Mutational analysis of a minibinder designed against FliW

The target is the flagellar assembly factor FliW from Bacillaceae, with the sequence MVIQTKYHGEMNLDEKEVLHFPSGIPGFLEEKKFVLVPLDHNSPFVILQSIRSADLGFVVVNPFDFTQEYEFKLSDGEKERLQIEDNFSISVYTILTLKEPFEESTVNLQGPIIINENKKLAKQIILSDSTYTTKHKLFIEKTAK

The starting minibinder, which serves as the first baseline, has the sequence EIRIRPRRMRREDARERFRIVLRRLARYLGLDAEYYVRKFERSGDPEEVVQEFVDRFDRIESDRFDSLERLIIDLLLKQLFRLAEIIERQ

Predicted starting complex, target first:
Amino acid sequence: MVIQTKYHGEMNLDEKEVLHFPSGIPGFLEEKKFVLVPLDHNSPFVILQSIRSADLGFVVVNPFDFTQEYEFKLSDGEKERLQIEDNFSISVYTILTLKEPFEESTVNLQGPIIINENKKLAKQIILSDSTYTTKHKLFIEKTAK
Amino acid sequence: EIRIRPRRMRREDARERFRIVLRRLARYLGLDAEYYVRKFERSGDPEEVVQEFVDRFDRIESDRFDSLERLIIDLLLKQLFRLAEIIERQ
Repeated sequence: MVIQTKYHGEMNLDEKEVLHFPSGIPGFLEEKKFVLVPLDHNSPFVILQSIRSADLGFVVVNPFDFTQEYEFKLSDGEKERLQIEDNFSISVYTILTLKEPFEESTVNLQGPIIINENKKLAKQIILSDSTYTTKHKLFIEKTAK
Repeated sequence: EIRIRPRRMRREDARERFRIVLRRLARYLGLDAEYYVRKFERSGDPEEVVQEFVDRFDRIESDRFDSLERLIIDLLLKQLFRLAEIIERQ
């Protein structure tokens, strides 16, 4: 299939890679179909690109690459909505908000995007009972090893 | 309910991911990615390779990168150090 994208122009995509968001995304309830497109070959950034809307693409990152203490419980209701049968088919992304200077950029740890890779079903959930913030600074306390 | 968290990674899986991240970081910086990967493959010691890489990077670091590039480099370095810890811990 051919789609228009925010950061990569026209792209030819395999339809099997389309992710279905039955509930849309908060603020974008009519957007039901997305695809993950790496920003480039050498960065950890990925674009969650709307199939329908070329100008709608969220920059996302895998939070477990940067925050090994990050964990949360997925309710039985959300597990059922996502048709999750086991844990090894689940992928997690968090939305990155780029700032100027980019060192001030943040990730939304309260609102992870959960993907069932087998079913290509996804949802952004809200961890309202957690102490996680929507504006966790990603680039802080950097030190050499 | 189920708990979503970082999975404990097997040593061989961590070694494979270490090679991938090392290539990405080296290529991003304009360094010879396969040189560092071969060094890792020969020694099996991620700390030794990371140290040589960091020493090389320190010589070119300074003002050559804008804020976005520094963020990308930092994120890749964090991934690399985390994987090195997993490999050494096992």

All structures and binding outcomes described here are computational predictions, and none has been measured.

The first variant carries L71A in binder helix 4, where the leucine rests against target F45 and F139. Adding this mutation should leave predicted binding about the same. Alanine still meets F45 and reaches target F102, while neighbouring contacts rearrange, suggesting that the longer side chain is dispensable.

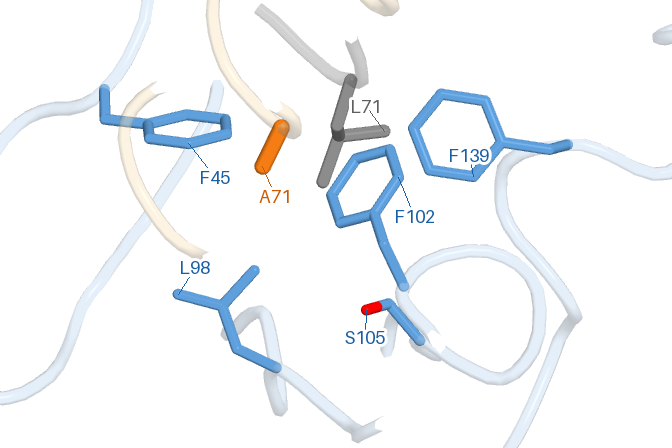
L71A near target F45, F102 and F139, with the old side chain gray, the new one orange and target residues blue. Each close-up shows one of several predicted models, with close polar atoms joined by dashes; only those that persist from model to model count as bonds in the text.

I2L alters the binder's strand, where isoleucine contacts target L74 and K79 and pairs with the L74 backbone. Predicted binding holds. Leucine exchanges K79 for target N87 but keeps the backbone hydrogen bond, which may matter more than side-chain branching.

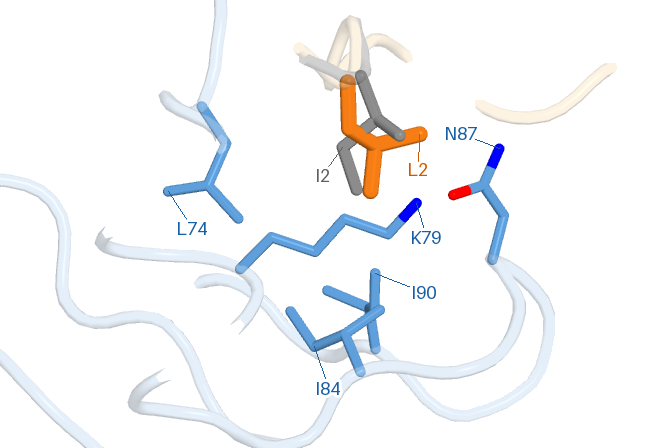
I2L among target L74, K79 and N87.

L68F enlarges a helix 4 residue lying against target F102. Given this mutation, the variant is expected to roughly equal the baseline. The ring also reaches target L39, F45 and L98, so wider hydrophobic contact here brings no evident benefit.

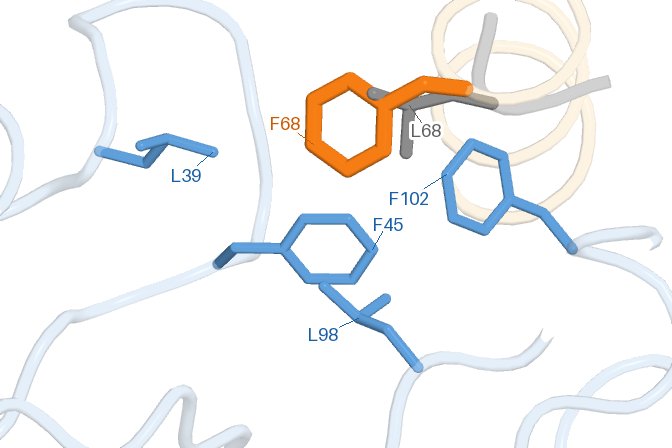
L68F beside target L39, F45, L98 and F102.

E88F replaces a glutamate near the end of helix 4 that has no lasting contact with the target. The mutant looks neutral in the predictions. Phenylalanine finds no steady partner either, probably because it lies outside the interface.

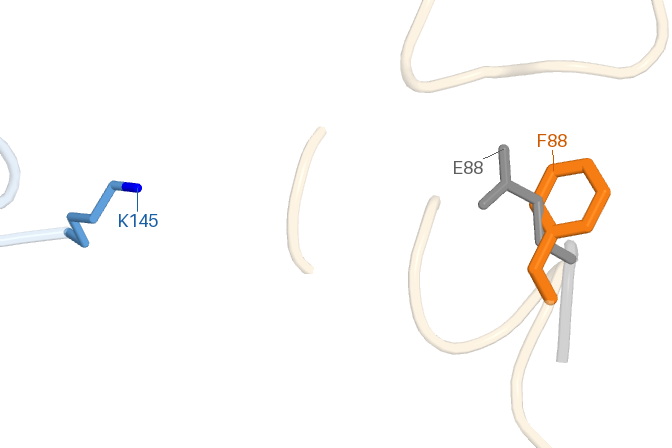
E88F shown with target K145.

L71A, I72E and L75F are combined in helix 4. Originally, L71 touches target F45 and F139, I72 touches target S43 and F45, and L75 lies against target P44, F45, F66 and L138. Adding these mutations is predicted to make binding far tighter, and the variant replaces the starting design as baseline. Binder F75 extends to target V61 and D65, E72 hydrogen-bonds to target S43 despite the nearby negative charge of D40, and A71 picks up target F102. Fuller packing and a polar partner for serine are plausible causes, but no mutation can be credited individually, and L71A alone is neutral.

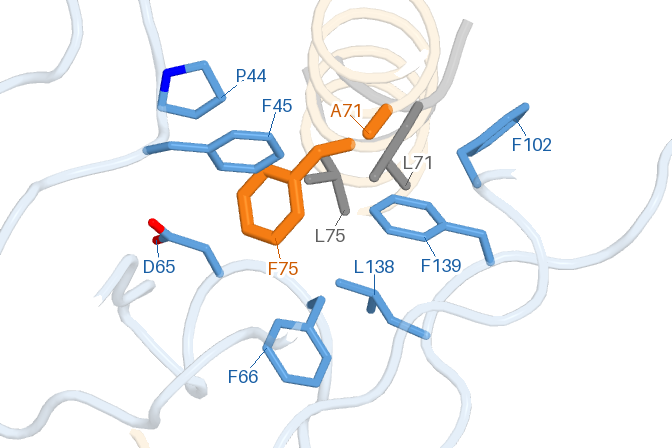
L75F and L71A against target P44, F45, D65, F66, F102, L138 and F139.

Y28N, in helix 1, removes a tyrosine that only grazes target D40, N42 and S43. Predicted binding worsens, and the tyrosine stays. Asparagine makes no persistent target contact. The ring may support the binder's own helices, but its faint target contacts do not explain the loss.

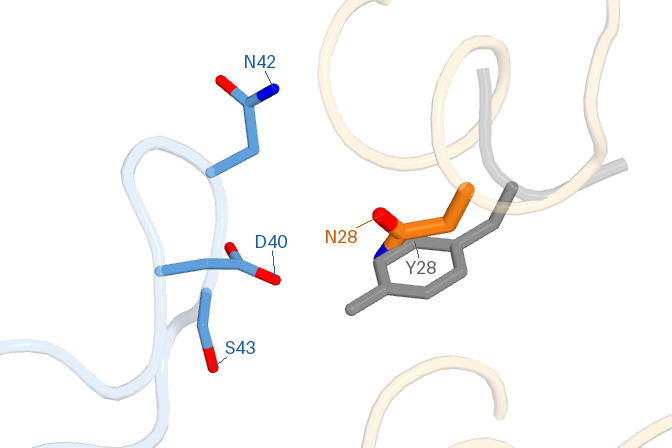
Y28N near target D40, N42 and S43.

R82N shortens a helix 4 residue that hydrogen-bonds to target Q68 and the backbone of F64. Given R82N, the variant is expected to surpass the baseline, and the mutation is carried forward. Asparagine keeps these bonds and adds the backbone of target D65, while binder I86 comes against Q68. A compact amide probably fits these backbone groups better than a long, flexible arginine.

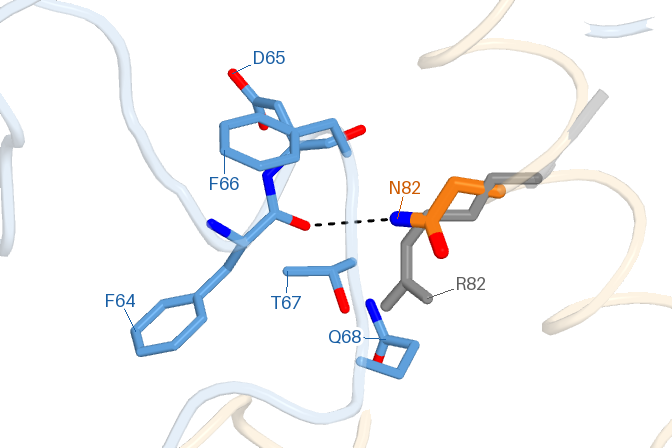
R82N alongside target F64, D65 and Q68.

R7P, R27L and E72R are introduced together. Loop residue R7 bonds to the backbones of target N87 and F88, R27 in helix 1 brushes target N42, and E72 bonds to target S43 while touching P44 and F45. In the predictions this mutant looks like a step backward, and it is set aside. P7 meets target F64, L27 has no steady partner, and R72 forms a salt bridge with target D40 but loses S43 and P44. That trade may be unfavorable, although the other mutations confound it.

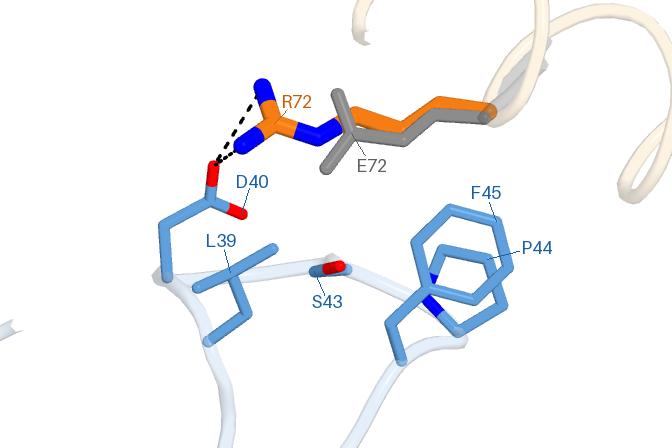
E72R with target D40, S43, P44 and F45.

R27Y, K78L and I86M change the light contact with target N42 and two helix 4 residues, K78 against target L138 and F139 and I86 against target Q68. Adding them should make little difference to computed binding, so none is kept. Y27 settles on N42, L78 retains only F139, and M86 stays on Q68. Small gains and losses may cancel.

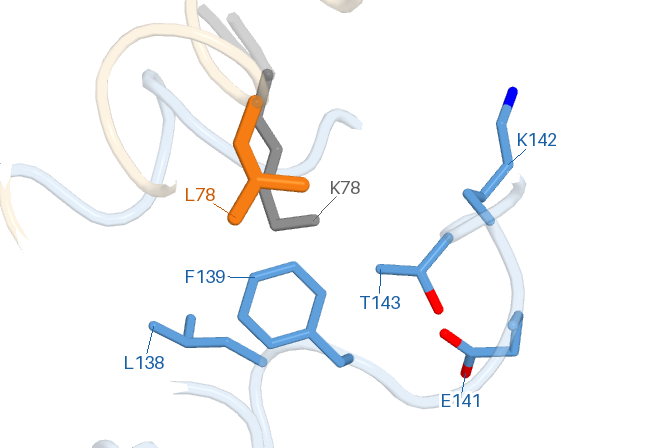
K78L near target L138, F139 and K142.

E1G, Y28F and F75I affect separate regions. Binder E1 forms a salt bridge with target K73 and touches S75, Y28 skims target N42, and F75 occupies the hydrophobic patch around target F45. Predicted binding worsens greatly, and the baseline stands. G1 keeps only its backbone bond to target D76, F28 makes no steady contact, and I75 loses target D65 and F66. Poorer filling of the patch by the smaller, branched isoleucine is a likely contributor, though it is not tested alone.

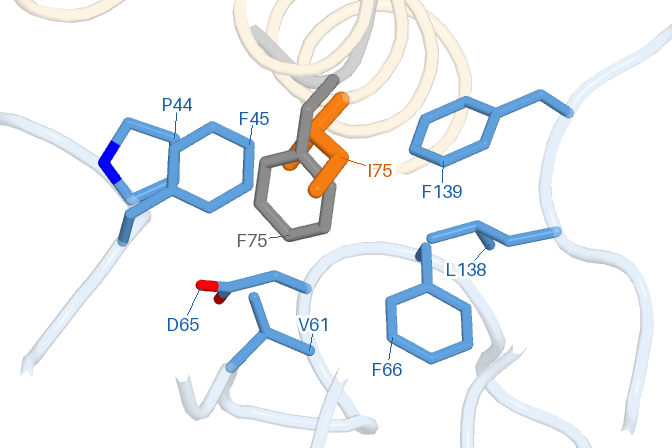
F75I amid target P44, F45, V61, D65, F66 and L138.

R3I, I4V and E72D alter the strand and helix 4. Binder R3 forms a salt bridge with target E71, I4 pairs with the target F72 backbone and contacts F64 and I90, and E72 bonds to target S43. Given these mutations, the variant is expected to fall far short of the baseline and is discarded. It cannot be placed reliably on the target, so its contacts are unknown. Removing a charge and shortening two side chains could weaken both regions at once.

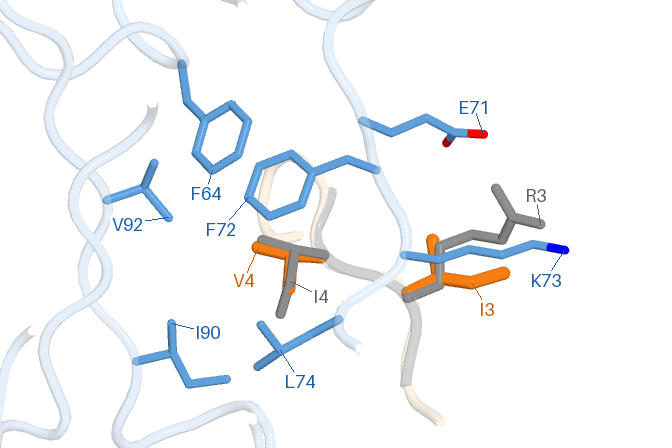
I4V and R3I with target F64, E71, F72, K73 and I90.

L76H replaces a helix 4 leucine resting on target P44. The mutant looks equivalent in predicted binding and is not retained. Histidine keeps P44 and bonds to the target N42 backbone, a gain perhaps offset by the cost of shedding water.

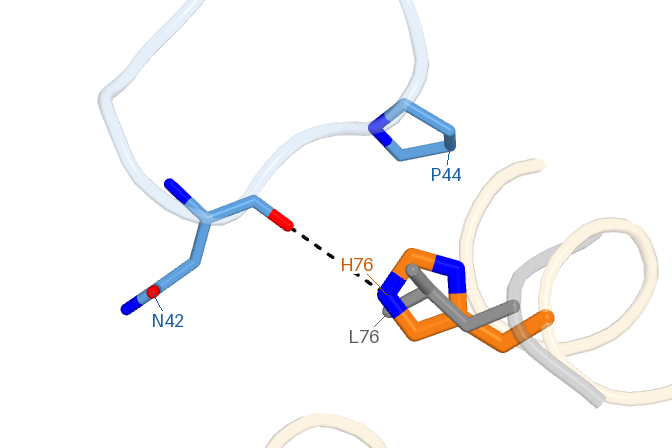
L76H beside target N42 and P44.

E1S, P6A and R7P flank the strand. E1 engages target K73, S75 and D76, P6 lies against target F64 and Q68, and R7 bonds to target N87 and F88. Adding these mutations should tighten predicted binding, and all three enter the baseline. S1 loses K73, A6 preserves the proline's contacts, and P7 shifts to F64. Moving the proline may set the loop in a more suitable shape. R7P also occurs in the earlier, weaker combination, so it does not guarantee a gain.

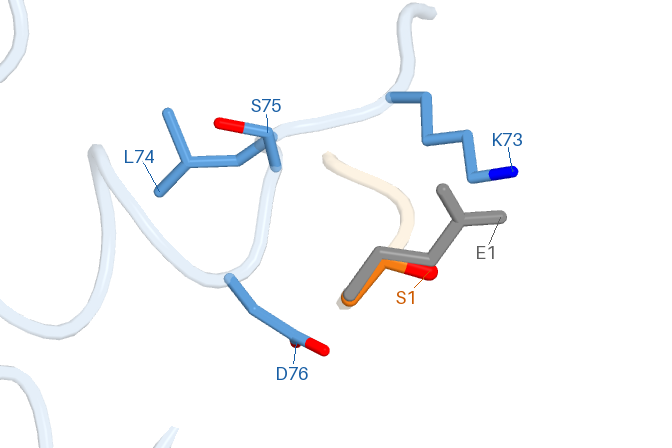
E1S next to target K73, S75 and D76.

Q79M changes a helix 4 glutamine that leans on target D65. Computed binding holds, and glutamine remains. Methionine also reaches target P44, and binder R24 gains a salt bridge with target D40, but binder S67 loses its bond to the target F102 backbone. These changes may balance.

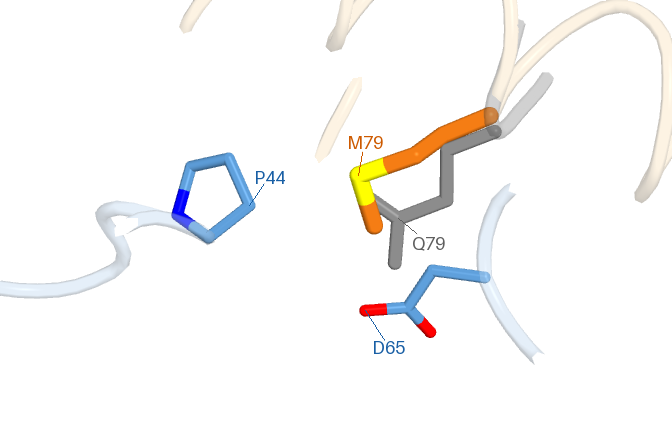
Q79M with target P44 and D65.

R24T, F75Y and K78V replace, respectively, a helix 1 contact with target N42, the ring in the hydrophobic patch, and the lysine on target L138 and F139. Given these mutations, the variant is expected to bind less well than the baseline and is dropped. T24 keeps N42, Y75 exchanges target D65 for F102, and V78 moves to target F66 and I140. A hydroxyl may be costly in this nonpolar setting, and valine suits helices poorly, but the effects cannot be separated.

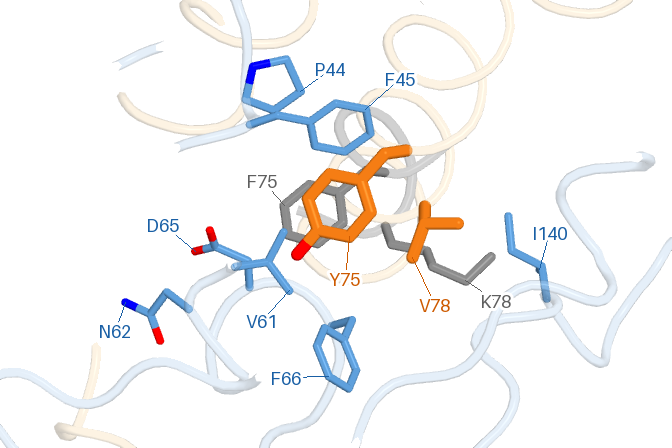
F75Y and K78V among target P44, F45, V61, D65, F66 and I140.

S1Q lengthens the binder's first residue, which touches target S75 and bonds through its backbone to D76. The mutant looks much like the baseline in the predictions, so serine stays. Glutamine adds contact with target K73, probably too exposed to contribute much.

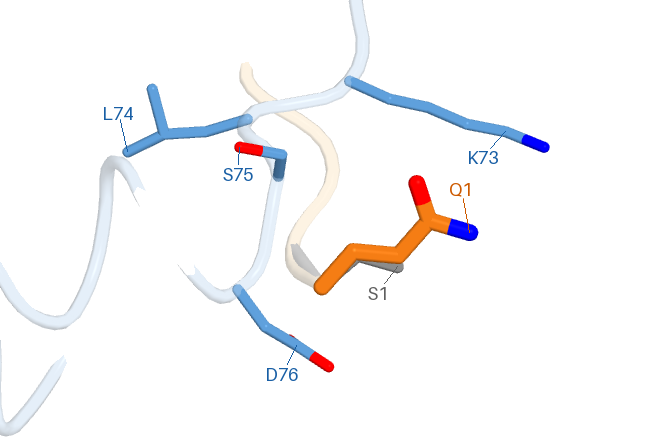
S1Q near target K73, S75 and D76.

S1D places a negative charge at the same site by target S75 and D76. Adding it should leave modelled binding essentially unchanged, and serine again stays. Aspartate restores the salt bridge to target K73 but approaches the like charge of D76. Together with the glutamine result, this suggests a tolerant position.

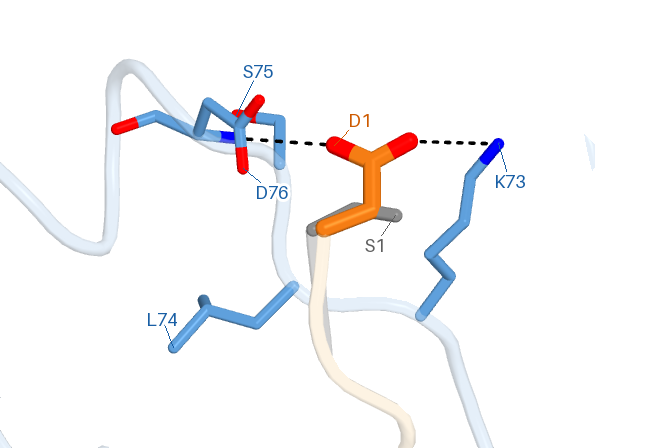
S1D alongside target K73, S75 and D76.

D58N neutralizes a helix 3 aspartate in marginal contact with target K145. Predicted binding improves, and the mutation is kept. Asparagine lies against target K142, while binder R24 and R27 engage target N42 more closely. The contacts do not readily explain why removing a negative charge near lysines should help.

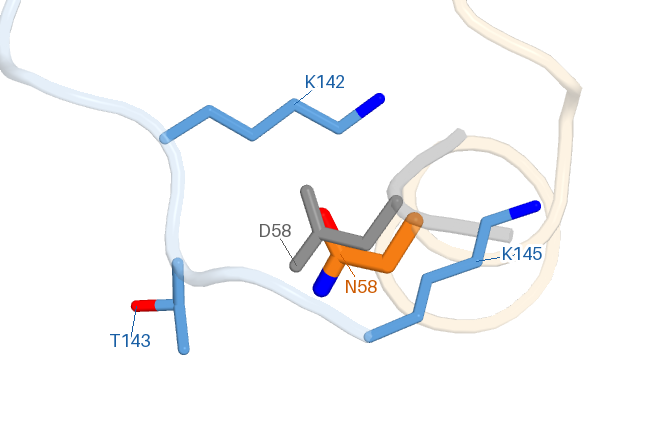
D58N with target K142, T143 and K145.

The best design overall carries E1S, P6A, R7P, D58N, L71A, I72E, L75F and R82N. Its interface is confidently modelled, and it is predicted to bind far better than the starting design. Its sequence is SIRIRAPRMRREDARERFRIVLRRLARYLGLDAEYYVRKFERSGDPEEVVQEFVDRFNRIESDRFDSLERAEIDFLLKQLFNLAEIIERQ

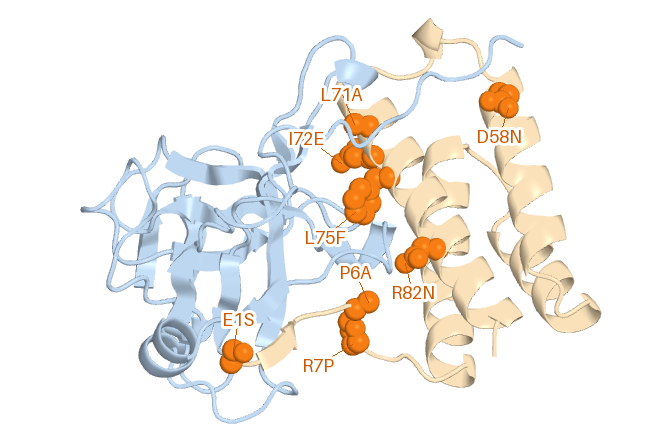
The final complex, with the target pale blue, the binder pale orange and side chains that differ from the start as orange spheres.

The predictions favor a binder that holds FliW through both a strand and a helix. On the strand, hydrophobic residues at binder positions 2 and 4 pair with the backbones of target L74 and F72, and R3 complements target E71. On helix 4, they favor phenylalanine at 75 for the patch around target F45, F66 and L138, together with alanine at 71 and glutamate at 72 to bond with target S43. Asparagines at binder positions 82 and 58 each help as single mutations, whereas S1, A6 and P7 are supported only as a group.

The predictions disfavor replacing binder Y28 with asparagine, as well as combinations that put isoleucine or tyrosine at 75, put arginine at 72, or join E72D with R3I and I4V. Extra contacts from binder positions 1, 68, 76 and 79 bring no clear predicted gain.